How does a small protein hold on to a surface made largely of loops? Such a surface offers greasy side chains to cover and exposed backbone groups to pair with, but a binder has to satisfy both at once, on a chain that may be flexible. Our target is a DUF3617 domain-containing protein from Aquincola. Every structure and every effect on binding here is a computed prediction, and nothing has been measured.

The target sequence is: MKSFVTPALVALISWLAVGGAQAQTLSVKPGLWASASTTRLNGSNMPTLFDVNGAMTPEQRSSLTAAMSRLGLPAGSNLALHCQRSDSYRLPAPQALEGCQVKVSPTNATSGTIALSCSGKLQGSGRGSYEVTGRTAARQQLSMEATSRGLPLKLEQSTVFKWLGDDCERLPAGIDPEMFAVEEADDSKR

We start from this 63-residue minibinder: MIYVVPATFKRDGKKKNLAFGSDNKVYIYDKDDKDTAIELKPDEYTFTKEQIKNLKLIIEIME

In silico complex, binder last:
């Protein structure tokens, strides 16, 4: 059986943005948001859409690269589009990887730090930070050093978030609506 | 065991996942329907030796 439904990297990234008892609600503009992420493991980039020829034609790749650069998003990173319905985003309670504790420590209303401690399959620690700027941009970064079954892991993740407009169905020029879907943003206030 | 590329990818009007399996093969499938998986040909992707090593490490963590 192939485990297509258990995305390791997505699971690692998603819960690293999640807080527990120290959760924070961040003020953001509703509408279409882009995130562009890169992940390095042991000094090498994890694969992206740009590493798969079958995902994009050369023309699609060139157009996307130009659009991401124009929008201030790191070109060559994985692009995700989400529709943020409310004006707030709550960092959710930790339903993180087993054996990991995530602590979110707000610094002010728009920024904070993340501490990560793992003692299960993954043994080690990490730290990160996040910041929302003007309700229309955000950054998050994380660094973790750990071992799993004697294998050393140094994980580094950086994500840039940008508000693209009020209309979740109006994608910016160069981002092809036939190539990218808009997902609903996770609203953990509910 | 699988690594899914974290992008909101779409093809032929359907949301898709691009994934790397523990068999060192790349798959594309309809989101939420793994039975639609189609293996990409090796010449349809260009992973470096380090990227393959990293994918194997991530898959081992999930085990």
């Amino acid at each position: 059986m192939k485990s297509f439904v258990t995305p390791a990297l997505v699971a690692l990234i998603s819960w690293l943005a999640v807080g527990g008892a120290q959760a924070q609600t961040l003020s953001v503009k509703p509408g279409l948001w882009a995130s562009a992420s890169t992940t390095r493991l042991n000094g090498s980039n994890m694969p992206t859409l740009f590493d798969v020829n079958g995902a994009m034609t050369p023309e699609q790749r060139s157009s996307l690269t130009a659009a991401m650069s124009r929008l201030g998003l790191p070109a060559g990173s994985n692009l995700a589009l989400h529709c943020q319905r409310s004006d707030s985003y709550r960092l959710p309670a930790p339903q993180a990887l087993e054996g990991c504790q995530v602590k979110v420590s707000p610094t002010n209303a728009t920024s904070g730090t993340i501490a990560l401690s793992c003692s299960g399959k993954l043994q080690g620690s990490g730290r990160g930070s996040y910041e929302v700027t003007g309700r229309t941009a955000a950054r998050q970064q994380l660094s973790m050093e750990a071992t799993s079954r004697g294998l050393p892991l140094k994980l580094e993740q950086s994500t840039v978030f940008k508000w693209l407009g009020d209309d979740c169905e109006r994608l910016p020029a160069g981002i092809d609506p036939e190539m990218f879907a808009v997902e609903e943003a996770d609203d953990s206030k509910r | 065991m699988i690594y899914v590329v974290p992008a909101t990818f779409k093809r032929d009007g359907k949301k898709k996942n691009l994934a790397f399996g523990s068999d060192n093969k790349v798959y594309i499938y309809d989101k939420d329907d793994k039975d639609t998986a189609i293996e990409l040909k090796p010449d349809e992707y260009t992973f470096t030796k380090e990227q393959i090593k990293n994918l194997k490490l991530i898959i081992e963590i999930m085990e």

The binder's first strand runs past target Leu49 and Met179, a loop pairs with the backbone around target Asp51 to Gly54, and a helix lies across target Leu41, Met46 and Pro47. Each round changes the binder and compares the result with the running best.

We begin in the helix with Glu50Gln, where the glutamate only grazes target Ser44. Predicted binding is unchanged. The glutamine rests against Ser44, but the charge seems to matter little at this edge of the interface, and we keep the starting design.

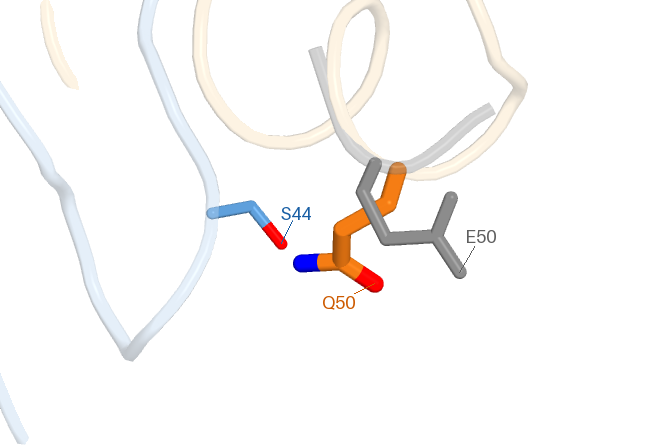
Glu50Gln beside target Ser44, with the old side chain gray, the new one orange and target residues blue. Here and below, any dashes link polar atoms that lie close in one sampled model; the text goes by what most predictions agree on, which may be fewer bonds.

Next comes Tyr29Pro, in the third strand, where the tyrosine lies against target Phe4. Predicted affinity decreases sharply, and the binder has no reliable placement. Proline removes the aromatic ring and a backbone hydrogen-bond donor, so it may damage the binder's own sheet.

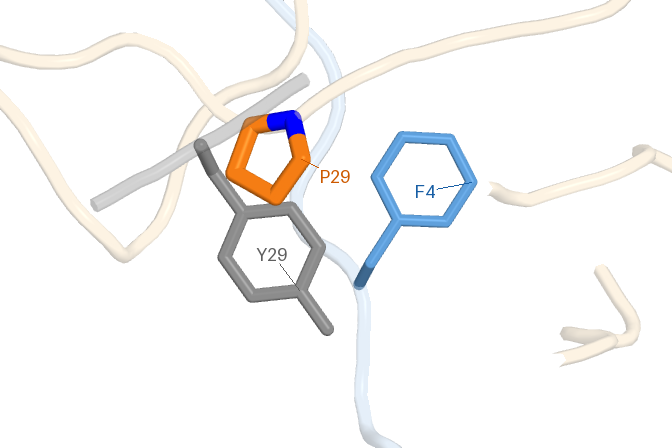
Tyr29Pro with target Phe4.

Round three pairs two loop changes, Ala37Phe and Leu40Val. The alanine touches target Phe4, and the leucine brushes target Val52. Together they are predicted to weaken binding. The new phenylalanine finds no lasting partner, the valine still only brushes Val52, and the first strand loses contacts with target Thr48, Asn78 and Leu79. We cannot tell which change is responsible.

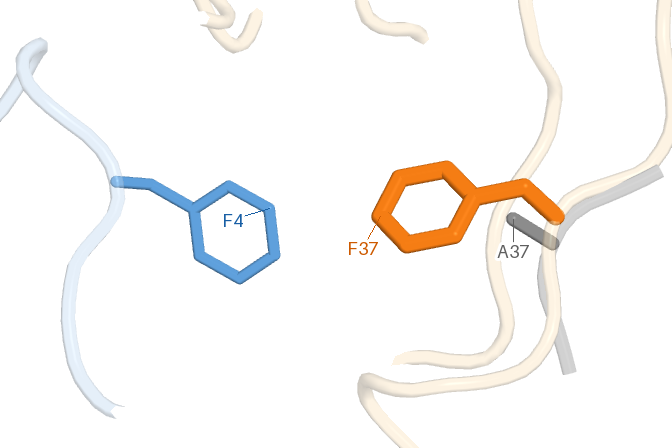
Ala37Phe with target Phe4.

Now we move to the first strand, with Ala7Val and Phe9Val. The alanine sits loosely near target Leu49 and Asn78 to Ala80, while the phenylalanine spans target Leu49, Ala55 and Met179. Predicted binding is reduced. Both valines meet Leu49, but position 9 no longer reaches Ala55 or Met179, and binder Thr8 loses hydrogen bonds to the target backbone. Two short, branched side chains may cover this patch less well than one ring.

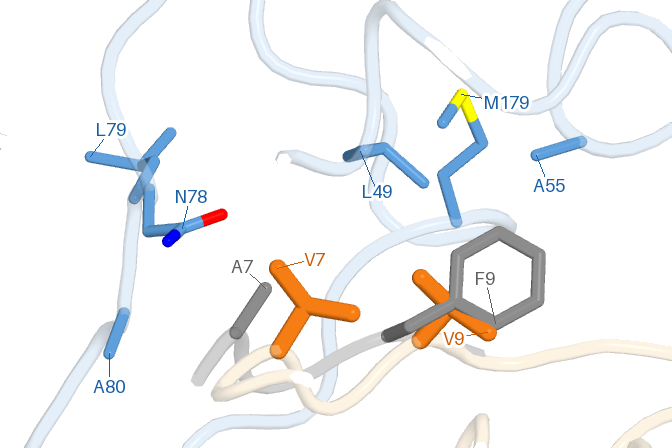
Phe9Val and Ala7Val among target Leu49, Ala55, Asn78, Leu79, Ala80 and Met179.

Phe9Tyr alters the same ring on the same hydrophobic patch. Predicted affinity stays about level. Tyrosine keeps the packing and adds a hydrogen bond to the backbone of target Ala55, which perhaps only repays the cost of taking its hydroxyl out of water. The starting design remains the running best.

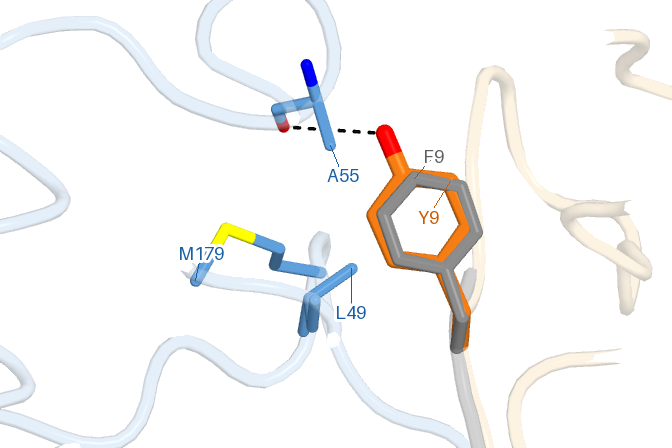
Tyrosine replacing Phe9, beside target Leu49, Ala55 and Met179.

Back in the helix, Gln51His replaces a glutamine that rests on target Pro47 and hydrogen-bonds to target Asp51. This is predicted to boost binding, and it becomes the running best. Histidine gives up that hydrogen bond but lies against both Met46 and Pro47. A compact, flat, polar ring plausibly suits this partly exposed spot.

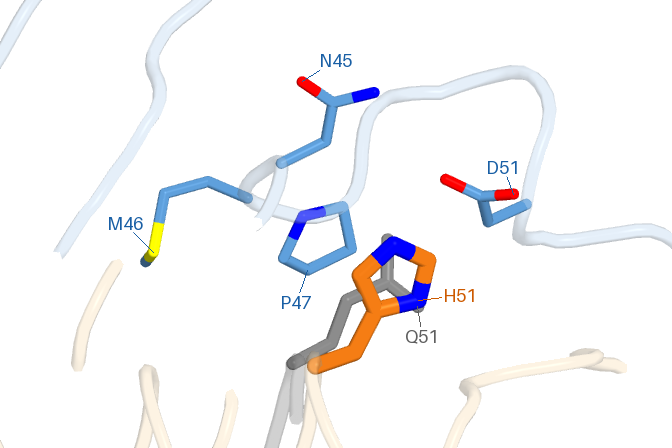
Gln51His with target Asn45, Met46, Pro47 and Asp51.

Round seven combines Phe47Ile and Leu55Tyr. The loop phenylalanine contacts target Pro47, Asp51 and Val52, and the helix leucine covers target Met46 and Pro47. Predicted binding is greatly reduced, with no dependable model of the complex. Both residues flank Pro47, so reshaping them together may spoil a close fit, though neither can be blamed alone.

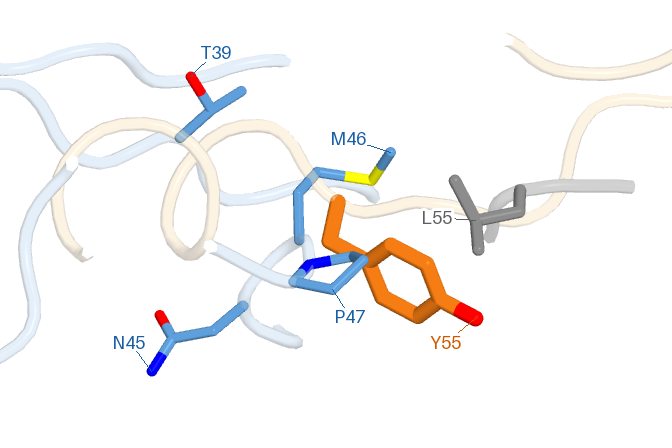
Leu55Tyr, laid onto the earlier design's pose, near target Thr39, Asn45, Met46 and Pro47.

With His51Phe, we exchange the ring lying on target Met46 and Pro47. Predicted affinity decreases. Phenylalanine touches the same residues, but binder Asn54 loses its hydrogen bond to the backbone of target Ser44, and binder Phe47 leaves target Val52. The larger, nonpolar ring may be pushing its neighbours out of place.

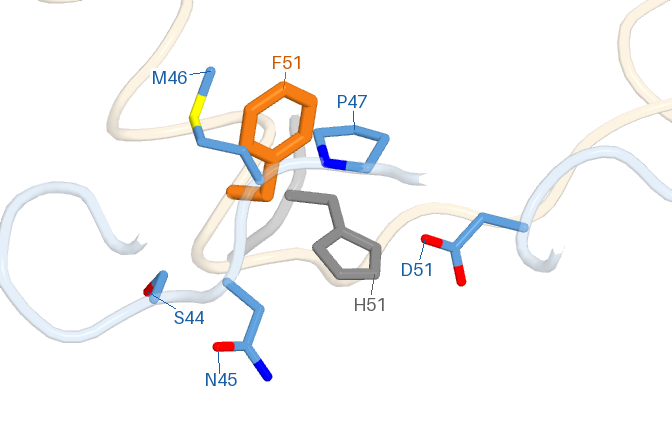
His51Phe with target Ser44, Asn45, Met46, Pro47 and Asp51.

Farther along the helix is Glu60Tyr. In the running best, this glutamate makes only glancing contact with target Leu151. The change is predicted to diminish binding severely, and no trustworthy pose emerges. So faint a contact does not explain the loss.

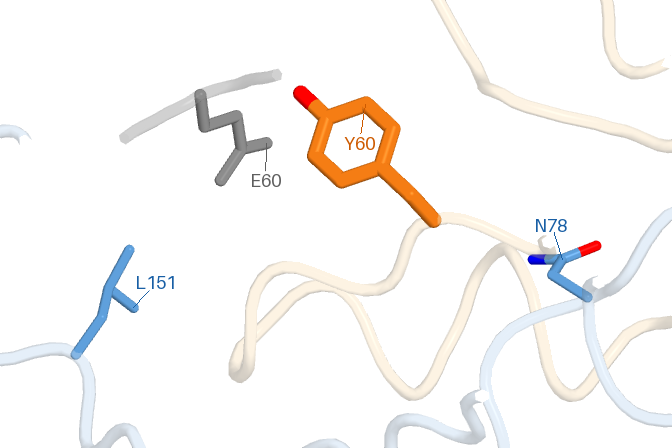
Glu60Tyr, laid onto the earlier design's pose, with target Asn78 and Leu151.

Glu60Leu puts a smaller, aliphatic side chain at that same position near Leu151. Again predicted affinity decreases steeply, and the binder's placement is uncertain. Aromatic bulk alone therefore seems an unlikely cause.

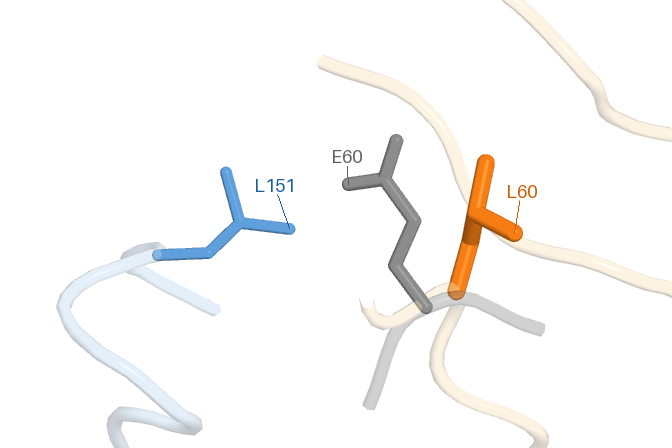
Glu60Leu beside target Leu151.

Then Glu60Trp offers Leu151 the largest ring in place of the glutamate. This too is predicted to weaken binding greatly, without a settled pose. All three replacements remove a charge and add hydrophobic surface, so the position may need to stay charged or well solvated.

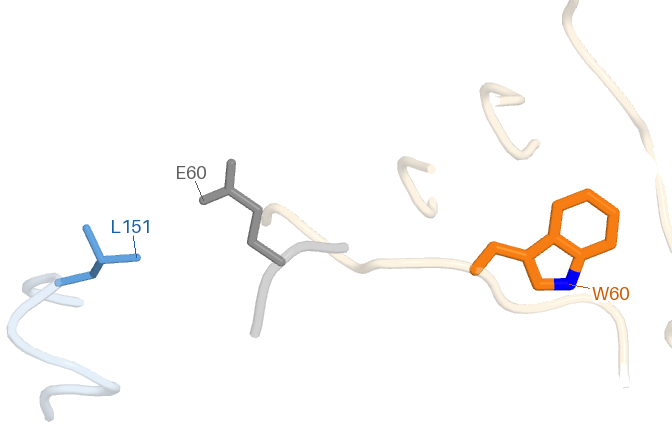
Glu60Trp, laid onto the earlier design's pose, beside target Leu151.

Leu55Gly removes the side chain that covers target Met46 and Pro47. Predicted binding is drastically reduced, and the complex cannot be modelled with confidence. Glycine probably costs both packing and helix stability. Since the variant containing tyrosine here also fared badly, leucine's particular shape may matter.

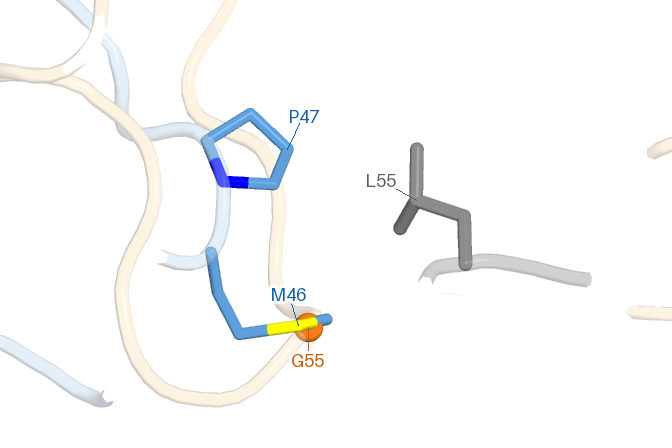
Leu55Gly, laid onto the earlier design's pose, with target Met46 and Pro47.

Round thirteen makes Phe9Val by itself, in a running best where the ring sits mainly on target Leu49. It is predicted to diminish binding. Valine loses Leu49 and scarcely reaches Met179. Taken with the tyrosine result, this suggests that position 9 needs the reach of an aromatic ring.

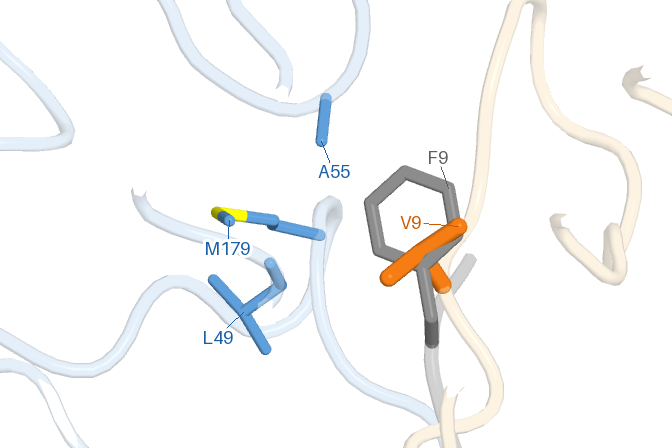
Phe9Val with target Leu49, Ala55 and Met179.

Next are His51Trp and Glu63Gln. The histidine lies on target Met46 and Pro47, and the terminal glutamate forms a salt bridge with target Arg149. Predicted affinity decreases dramatically, leaving no credible pose. Tryptophan may crowd the site, as phenylalanine seemed to, and glutamine cannot form the salt bridge, but we cannot separate those effects.

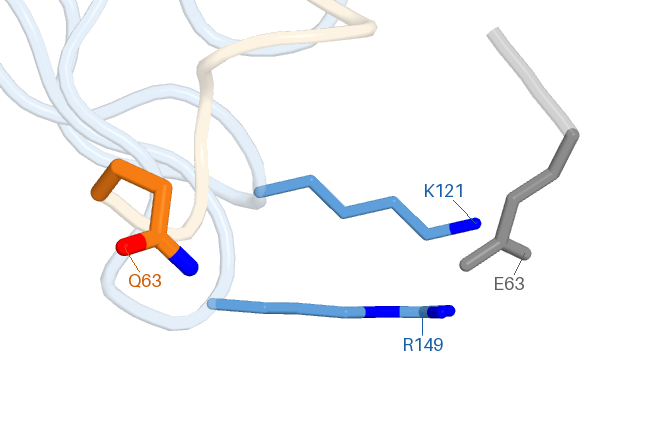
Glu63Gln, laid onto the earlier design's pose, with target Lys121 and Arg149.

We turn to the loop before the helix, with Tyr45Val and Thr46Pro. The tyrosine leans on target Val52, and the threonine pairs backbone to backbone with target Asp51. The pair is predicted to weaken binding by a large margin. Valine makes no steady contact, and proline touches Val52 but loses the Asp51 hydrogen bonds. Proline's missing amide hydrogen is a likely factor, although the loss of the tyrosine may count as well.

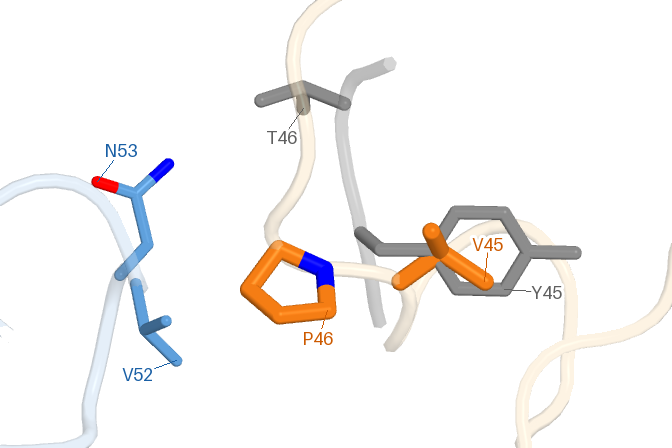
Thr46Pro and Tyr45Val near target Val52 and Asn53, with the old binder laid onto the new pose.

Pro6Leu replaces a first-strand proline that rests against target Asn78. Predicted binding is greatly improved, giving us a new running best. Leucine packs against target Pro47, and its backbone hydrogen-bonds to Asn78. Binder Ala7 and Leu18 now meet target Leu49, and binder Arg11 bonds to the backbone of target Ala55, while binder Thr8 loses contacts with target Ala80 and Ala181. Restoring an amide hydrogen and adding hydrophobic reach probably lets the strand settle into a better position.

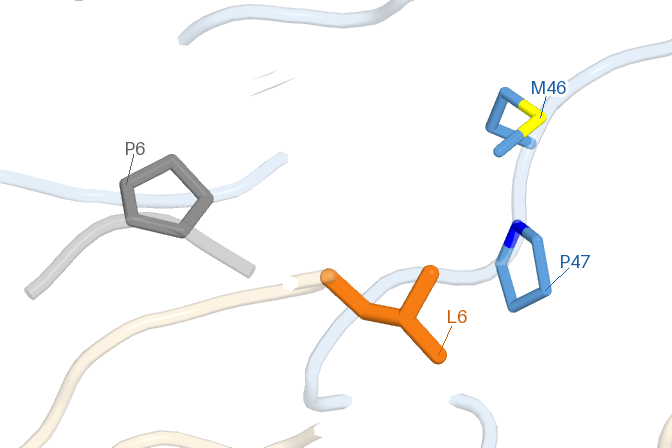
Pro6Leu with target Met46 and Pro47, the old binder laid onto the new pose.

Round seventeen brings His51Gln and Glu63Lys. The histidine now bonds to the backbone of target Asn45 as well as touching Met46 and Pro47, and the glutamate's backbone bonds to target Arg149. Predicted affinity increases, and both changes are kept. Glutamine retains Asn45 and Pro47 but leaves Met46, while lysine keeps the backbone bond to Arg149. These contacts do not explain the gain. Histidine outranked glutamine earlier, but the surroundings have since shifted, so neither change can take the credit alone.

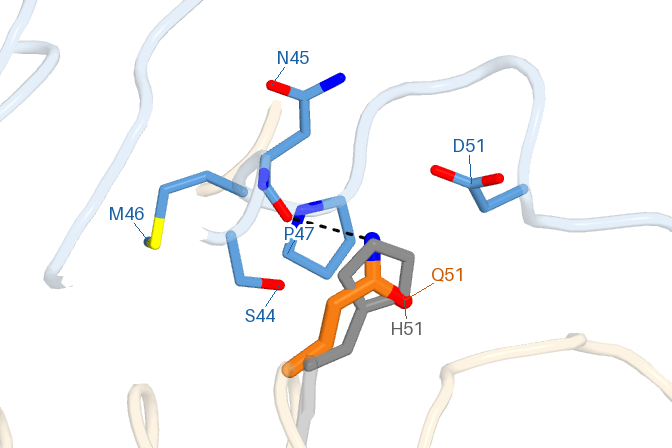
His51Gln with target Ser44, Asn45, Met46, Pro47 and Asp51.

That design is the best overall. It differs from the start only by Pro6Leu and Glu63Lys, has a confidently modelled interface, and is predicted to bind far more strongly.

Its sequence is: MIYVVLATFKRDGKKKNLAFGSDNKVYIYDKDDKDTAIELKPDEYTFTKEQIKNLKLIIEIMK

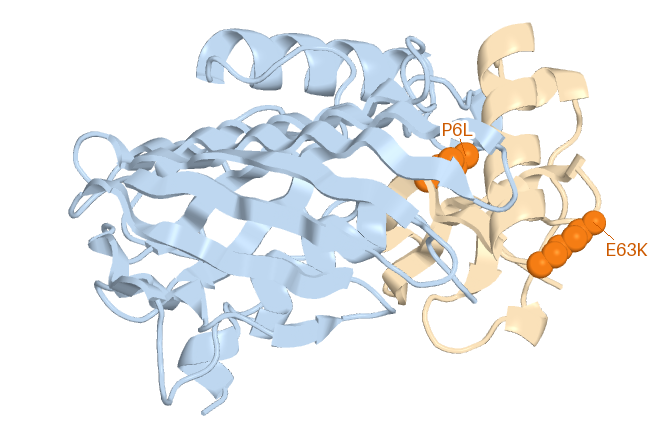
The final complex, with the target pale blue, the binder pale orange and side chains that differ from the start shown as orange spheres.

So what does this target want? The predictions favor well-fitted hydrophobic side chains around target Met46, Pro47 and Leu49: leucine at binder positions 6 and 55, and phenylalanine or tyrosine at 9. The best design also keeps binder Tyr45 and Phe47 on target Val52, and Leu57, Ile58 and Ile61 along target Leu41, Leu151 and Leu153. Backbone hydrogen bonds join binder Leu6 to target Asn78, Lys10 to Met179, Glu44 to Asn53 and Gly54, and Thr46 to Asp51.

At the margins, the predictions favor a modest polar side chain, glutamine or histidine, at binder position 51, and glutamate at 60. Position 50 tolerates glutamate or glutamine, and lysine at 63 is supported only alongside Gln51. They disfavor large hydrophobic groups at 51 or 60, shrinking the side chain at 9 or 55, and proline wherever the backbone has hydrogen bonds to make.